The target is a LuxR family transcriptional regulator.

Target sequence: MNFLFISDNYYLCQGVSSSLTSTHLIRDDADIHDLDGVDQAMDFIIAIEQDKLRNKTIRQVKKVKRDYIVLMHEIEANRAVRIDNIIYSSMHFTAHPFQQLMRFYRALRTHSFTRREYDVLKLFHLENHEIAKKLQLSQKTTSTYRVRILEKLNMRSKNILAMTRVKSAIVD

Starting binder: MDIYEQFASKLSPKNRKEFKKEFKKFLKSKGLTLESKEYESDQDSLDAYEFIYKFYQKHGAKWPYD

Every structure and every effect of a sequence change described here is computed, not measured.

## Mutant 1

The starting binder is our template, the best design so far. Does predicted binding survive tryptophan in place of its Ser41?

Result: Yes, essentially intact, and the template stays. This helix 3 position keeps its backbone hydrogen bond to the target's Arg79, and the large ring adds packing against target Val81, His111 and Lys152. The binder's Met1 loses a backbone hydrogen bond to target Arg109, which may offset the gain.

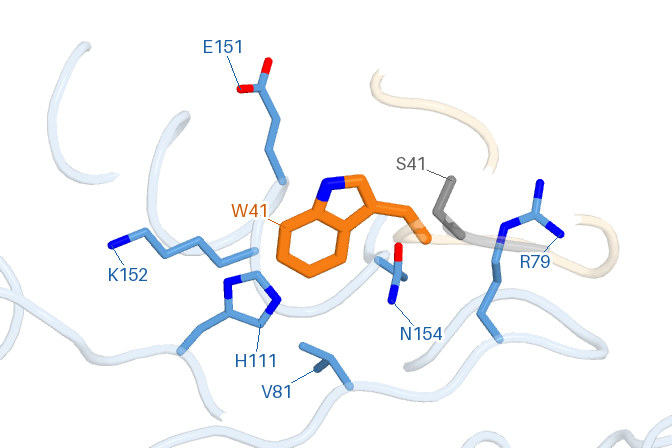
Tryptophan (orange) in place of Ser41 (gray), with target residues in blue, including Arg79, Val81, His111 and Lys152. The close-ups each come from a single predicted structure, whose polar contacts are dashed; the text counts only contacts that most of the models share.

## Mutant 2

Is predicted binding lost with glycine in place of Leu46, phenylalanine in place of Tyr49, and lysine in place of both Glu50 and Tyr53?

Result: Yes, it declines sharply, and no reliable complex emerges. In the template these helix 4 residues cover a largely hydrophobic target surface that includes Pro97, Leu101, Phe104, Ala107 and Leu108. Glycine removes a packing side chain and can loosen a helix, but we cannot blame one change among four.

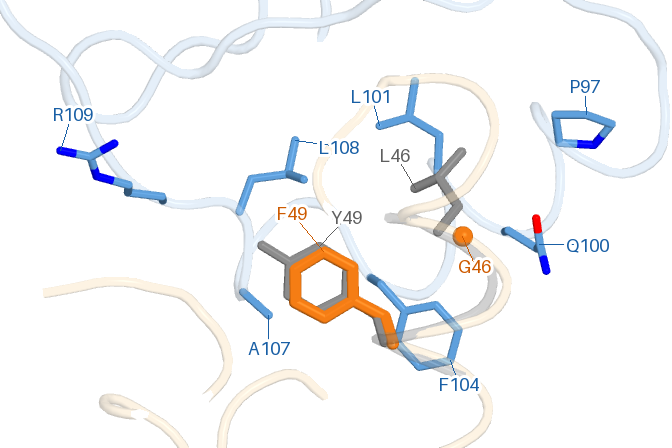
Phenylalanine at 49 and glycine at 46, laid onto the template's pose near target Leu101, Phe104 and Leu108.

## Mutant 3

Take arginine in place of Ser41, aspartate in place of both Tyr49 and Glu50, and glutamate in place of Asp66. Would dropping this mutant mean missing a better binder?

Result: No, predicted binding is far weaker, with no dependable placement. Aspartate at 49 would put a charge where tyrosine lies against target Phe104, Ala107 and Leu108. The shorter acid at 50 might not reach Glu50's hydrogen-bond partner, target Gln100. Neither explanation is tested separately.

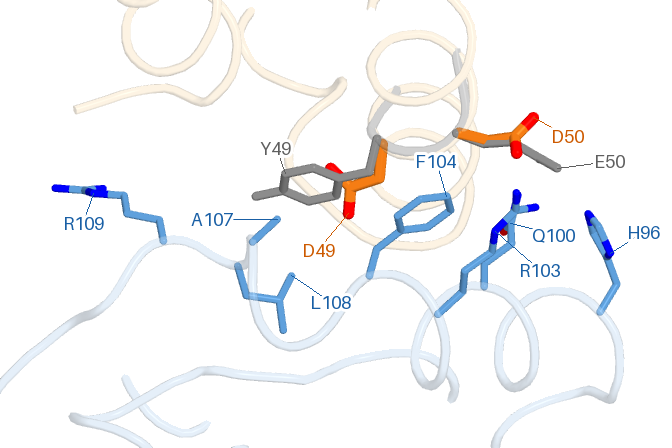
Aspartates at 49 and 50, laid onto the template's pose near target Gln100, Phe104 and Leu108.

## Mutant 4

What happens to binding with proline in place of Asp42?

Result: It likely stays put, and so does the template. The binder's aspartate, in helix 3, rests against target Arg79; proline keeps that contact and adds Asn78. The negative charge here appears dispensable.

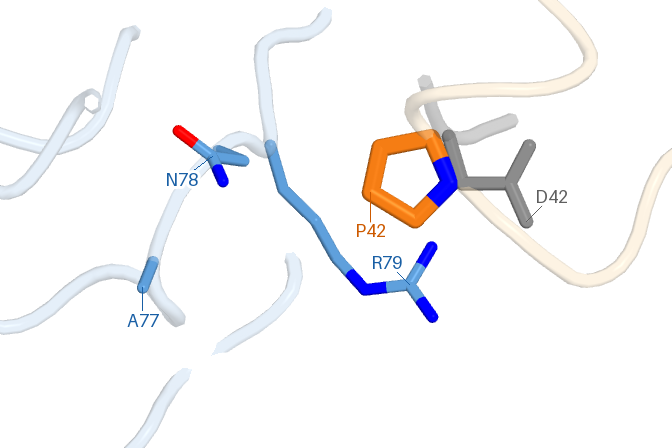
Proline in place of Asp42, beside target Asn78 and Arg79.

## Mutant 5

Are valine in place of Ile3, aspartate in place of Glu40 and glutamate in place of Ser41 likely to strengthen binding?

Result: Yes, likely, and this becomes the template. Val3, in helix 1, packs against target Arg109, where isoleucine had no steady contact. The binder's Gln43 and Asp44 also settle against that arginine, Asp44 forming a salt bridge, while Met1 lets go. Position 40 still has no stable partner, and Glu41 only grazes target Arg79, giving up the backbone hydrogen bond. Closer engagement of Arg109 may explain the gain, which belongs to the three changes jointly.

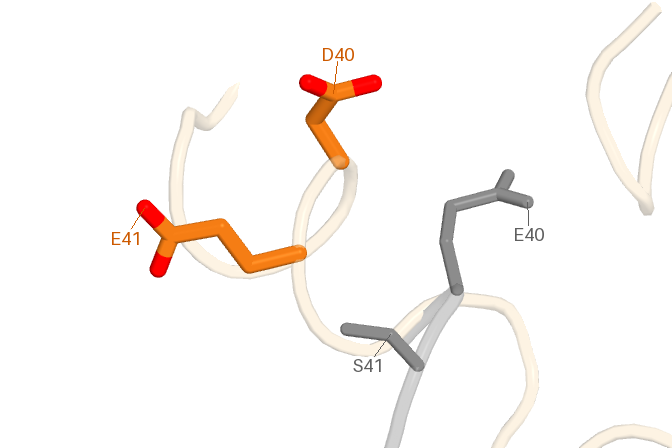
Glutamate at 41 and aspartate at 40, with the old binder laid onto the new pose and no target residue close enough to draw.

## Mutant 6

Does predicted binding survive glutamine in place of Val3, tyrosine in place of Leu46 and glutamine in place of Tyr65?

Result: No, it weakens greatly, leaving no trustworthy pose. All three original residues pack on the target: Val3 on Arg109, Leu46 on Gln100 and Leu101, and Tyr65 on Arg106 and Ala107. Tyrosine may crowd the leucine's site, or the polar glutamines may pack poorly.

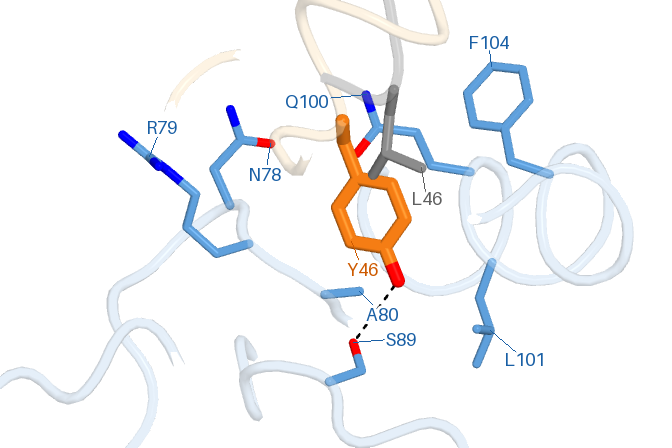
Tyrosine in place of Leu46, near target Ala80, Gln100, Leu101 and Phe104.

## Mutant 7

Is predicted binding lost with glutamate in place of Tyr65 alone?

Result: Yes, it falls steeply, and the binder finds no convincing position. Tyr65, in the binder's terminal loop, lies against target Arg106 and Ala107. You might expect an acid to suit the arginine, but charge apparently cannot replace the ring's broad packing surface.

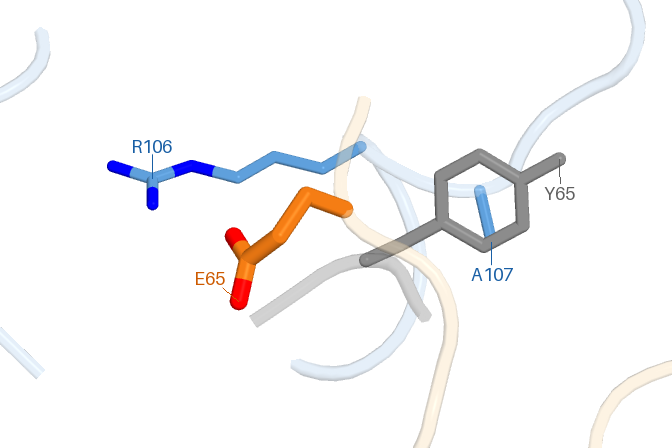
Glutamate in place of Tyr65, laid onto the template's pose beside target Arg106 and Ala107.

## Mutant 8

Take phenylalanine in place of Asp42. Would dropping this mutant mean missing a better binder?

Result: Yes, keep it; it is predicted to bind better and becomes the template. Both side chains only brush target Arg79, so direct contact does not explain the gain. Nearby, the binder's Asp40 gains a backbone hydrogen bond to target Arg109, and Asp44 pairs its backbone with target Ala80, while losing its packing on Arg109 and its hydrogen bond to His111. Helix 3 may be better seated overall, although its Glu41 now approaches the like-charged target Glu151.

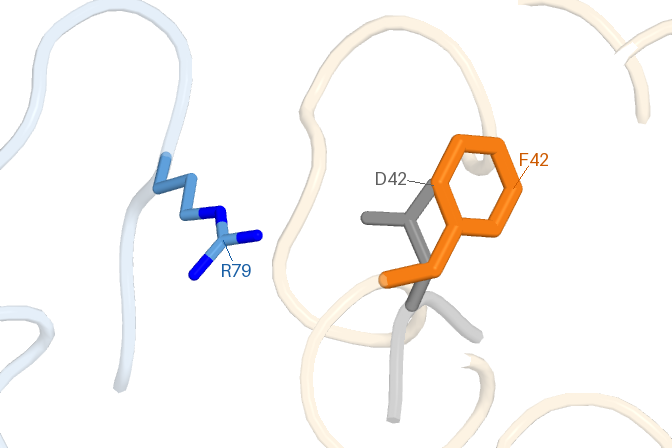
Phenylalanine in place of Asp42, beside target Arg79.

## Mutant 9

What happens to binding with serine in place of Thr33?

Result: It likely stays the same, and we keep the template. Neither residue in this binder loop touches the target steadily, so losing a methyl group should matter little.

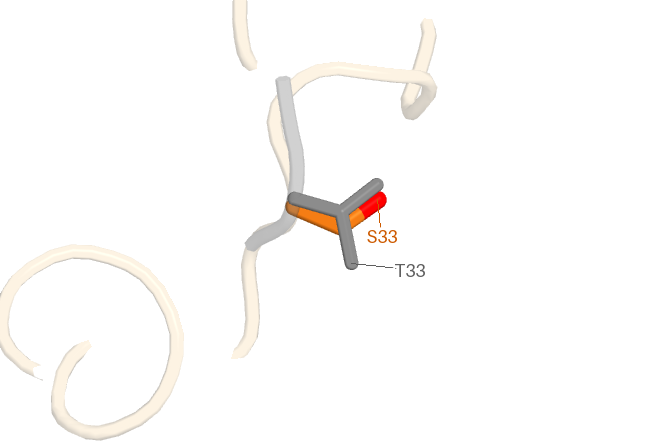
Serine in place of Thr33, with no target residue close enough to draw.

## Mutant 10

Are arginine in place of Asp40, methionine in place of Glu50, phenylalanine in place of Trp63 and leucine in place of Tyr65 likely to strengthen binding?

Result: No, they probably weaken it greatly; no reliable pose remains. Methionine cannot reproduce Glu50's hydrogen bonds to target His96 and Gln100, and arginine at 40 brings a positive charge near target Arg109. The two loop changes shrink side chains that cover target Phe104, Arg106 and Ala107. Any of these could contribute.

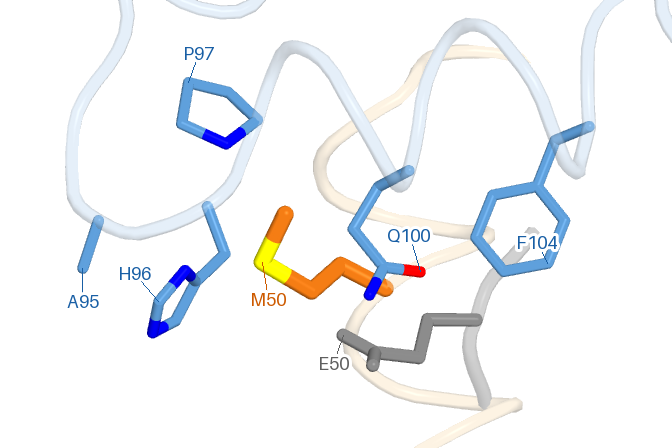
Methionine in place of Glu50, near target His96, Gln100 and Phe104.

## Mutant 11

Does predicted binding survive isoleucine in place of Tyr53?

Result: No, it weakens severely. Tyrosine extends from helix 4 to pack on target Arg103 and Phe104, whereas isoleucine only skims them and Gln100. Other contacts rearrange, but the simplest inference is that a short, branched side chain cannot fill the ring's place, however hydrophobic it is.

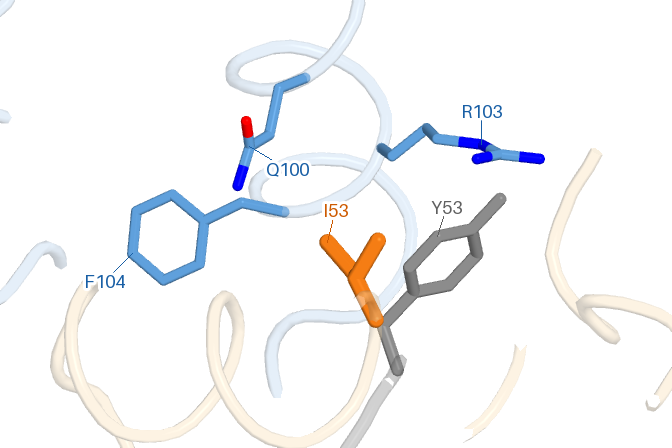
Isoleucine in place of Tyr53, facing target Gln100, Arg103 and Phe104.

## Mutant 12

Is predicted binding lost with histidine in place of Gln43?

Result: Yes, it declines sharply. Both residues pack on and hydrogen-bond to target Arg109, so look at the neighbors. The binder's Asp40 loses its backbone hydrogen bond to that arginine, Asp44 loses its salt bridge to it, and Gln6 releases the backbone of target Ala107. The stiffer ring may disturb the network around Arg109.

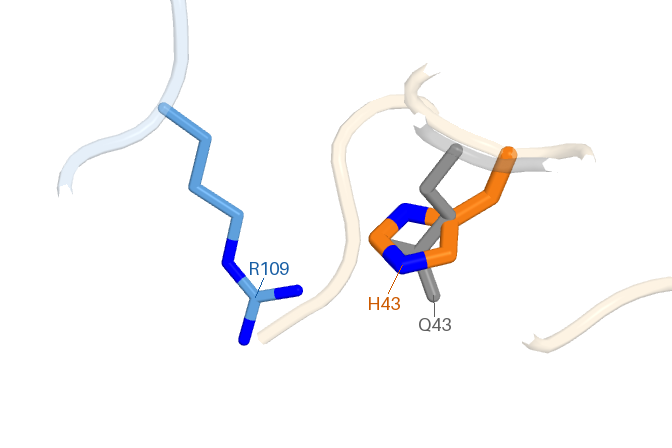
Histidine in place of Gln43, beside target Arg109.

## Mutant 13

Take serine in place of Thr33, phenylalanine in place of Leu34 and leucine in place of Tyr49. Would dropping this mutant mean missing a better binder?

Result: No, it is predicted to bind about the same, so the template stands. Loop positions 33 and 34 make no steady target contact. Leu49 preserves tyrosine's packing on target Phe104, Ala107 and Leu108 but cannot hydrogen-bond to the backbone of Arg109. That bond seems expendable, though a new salt bridge from binder Glu41 to target Arg79 may compensate.

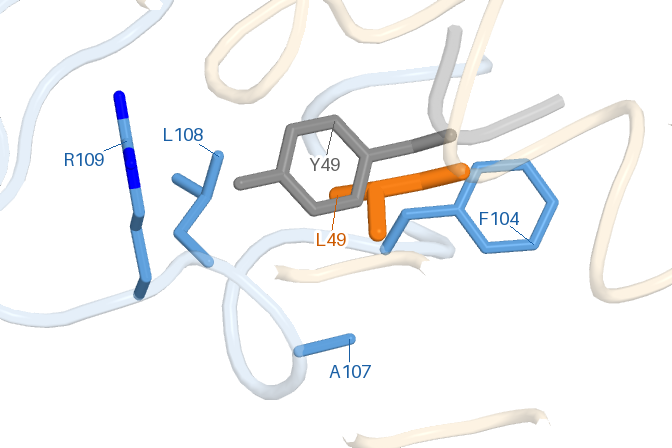
Leucine in place of Tyr49, near target Phe104, Ala107, Leu108 and Arg109.

## Mutant 14

What happens to binding with methionine in place of Phe7, threonine in place of Leu46 and leucine in place of Tyr49?

Result: It likely goes down a long way. Thr46 hydrogen-bonds to target Gln100 and still touches Leu101, but loses leucine's contacts with Asn78 and Ala80. Met7, in helix 1, loses a faint contact with target Ala107. Leu49 packs as it did when tolerated in mutant 13, so suspicion falls on the smaller, polar residue at 46, without clearing position 7.

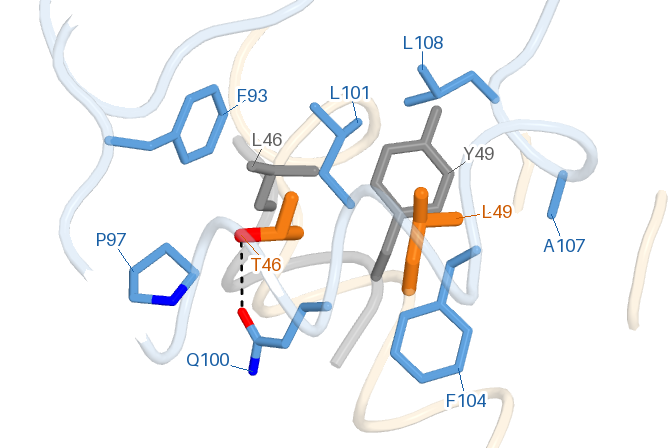
Threonine at 46 and leucine at 49, near target Gln100, Leu101, Phe104 and Leu108.

## Mutant 15

Are lysine in place of Gln6, aspartate in place of Glu41, isoleucine in place of Ala48 and leucine in place of Tyr49 likely to strengthen binding?

Result: Yes, likely, and this becomes the template. Where Glu41 sat near the target's negative Glu151, the shorter Asp41 packs and forms a salt bridge with target Arg79. The binder's Asp44 trades target Val81 and Asn154 for closer contact with Arg109 and His111. Leu49 keeps the hydrophobic packing, Ile48 has no steady target contact, and Lys6 loses the hydrogen bond to target Ala107. Better charge pairing is plausible, but mutants 13 and 14 also bridged to Arg79 without improving, so no single change earns the credit.

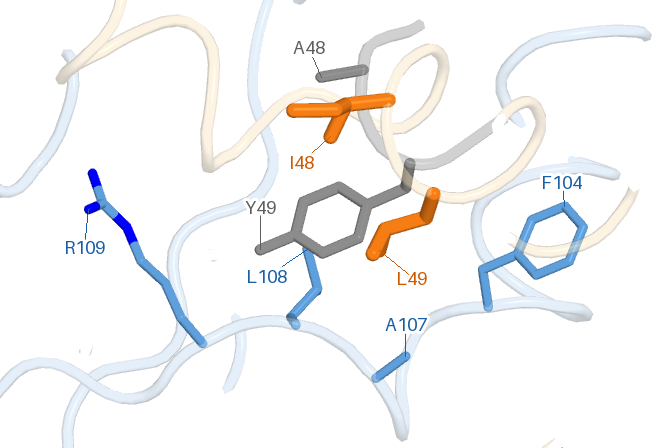
Leucine at 49 and isoleucine at 48, with target Phe104, Ala107, Leu108 and Arg109.

## Mutant 16

Does predicted binding survive serine in place of Asp40, asparagine in place of Asp41, serine in place of Leu46 and histidine in place of Tyr53?

Result: No, it weakens greatly. Neutralizing the two aspartates removes their salt bridges to target Arg109 and Arg79. Ser46 hydrogen-bonds to the backbone of target Leu101 but no longer packs on it or on Ala80, while His53 still meets target Phe104. Lost charge and lost packing could both matter.

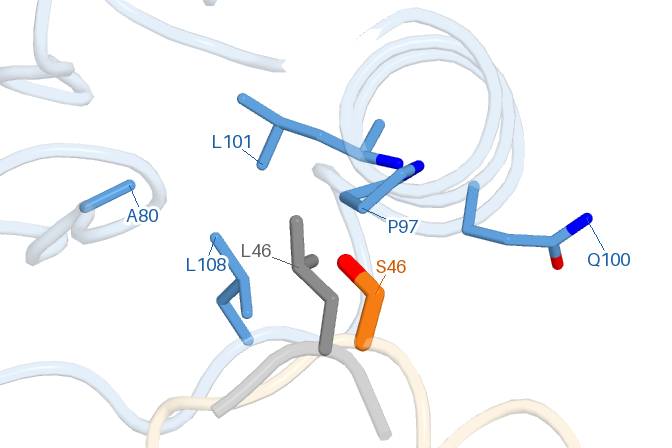
Serine in place of Leu46, near target Ala80, Gln100 and Leu101.

## Mutant 17

Is predicted binding lost with isoleucine in place of Phe7, tyrosine in place of Gln43 and glutamate in place of Tyr65?

Result: Yes, it drops steeply, with no credible placement. Phe7 only grazes target Ala107, but the other changes echo earlier losses. Glutamate at 65 was damaging alone, and tyrosine puts another ring where histidine fared badly beside target Arg109.

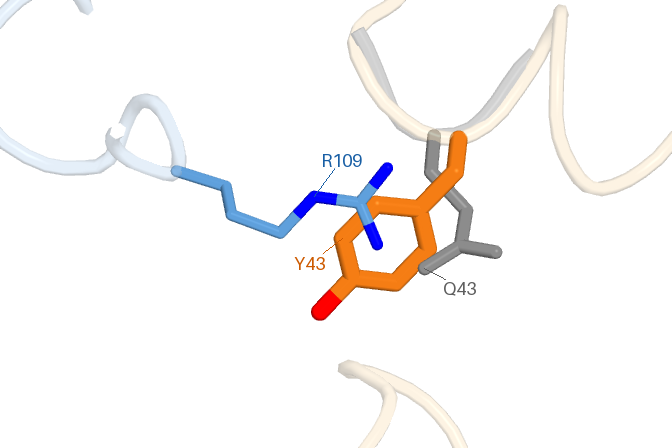
Tyrosine in place of Gln43, beside target Arg109.

## Mutant 18

Take threonine in place of Ser45, methionine in place of Leu49 and tryptophan in place of Tyr65. Would dropping this mutant mean missing a better binder?

Result: No, predicted binding is much weaker, and the pose shifts. Loop residue 45 moves from the fringe of target Asn78 and Arg79 onto Ala107 and Leu108. Met49 loses target Leu108, while Trp65 adds Phe104. The binder's Val3 and Asp40 lose contacts with target Arg109, and Asp41 its packing on Arg79. The new packing apparently cannot repay those losses.

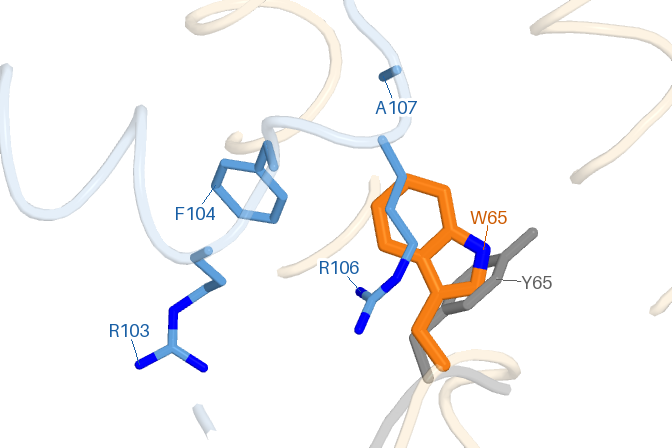
Tryptophan in place of Tyr65 near target Phe104, Arg106 and Ala107, with the old binder laid onto the new pose.

## What the target wants

The best design is mutant 15, which also carries changes from mutants 5 and 8. Its modelled interface is confident, and its predicted binding is far better than the starting binder's.

Final binder: MDVYEKFASKLSPKNRKEFKKEFKKFLKSKGLTLESKEYDDFQDSLDILEFIYKFYQKHGAKWPYD

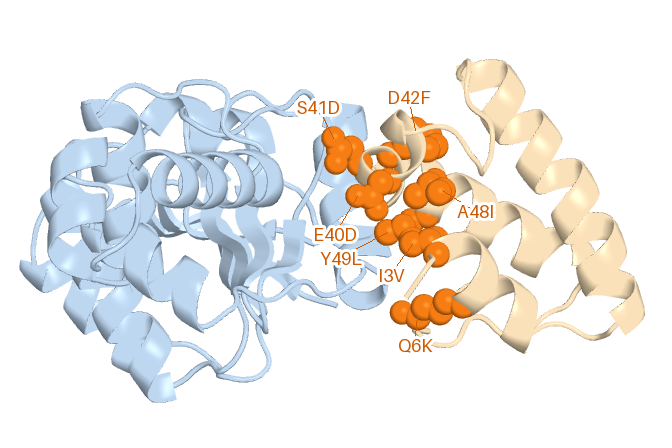
The final complex, with the target pale blue, the binder pale orange and side chains that differ from the start as orange spheres.

The predictions favor hydrophobic cover for the target helix around Leu101, Phe104, Ala107 and Leu108. On the binder, that means leucine at 46, leucine or tyrosine at 49, and tyrosines at 53 and 65, joined by Trp63. Asp47 and Glu50 add hydrogen bonds to target Gln100.

They also favor acids facing target Arg79 and Arg109: aspartates at binder positions 40, 41 and 44, with Gln43 and Val3 against Arg109. Phenylalanine at 42 helps, apparently indirectly.

The clearest changes to avoid, each predicted to be damaging alone, are histidine at 43, isoleucine at 53 and glutamate at 65. Replacing Leu46 or Glu50 also looks risky, though both were only changed alongside other residues.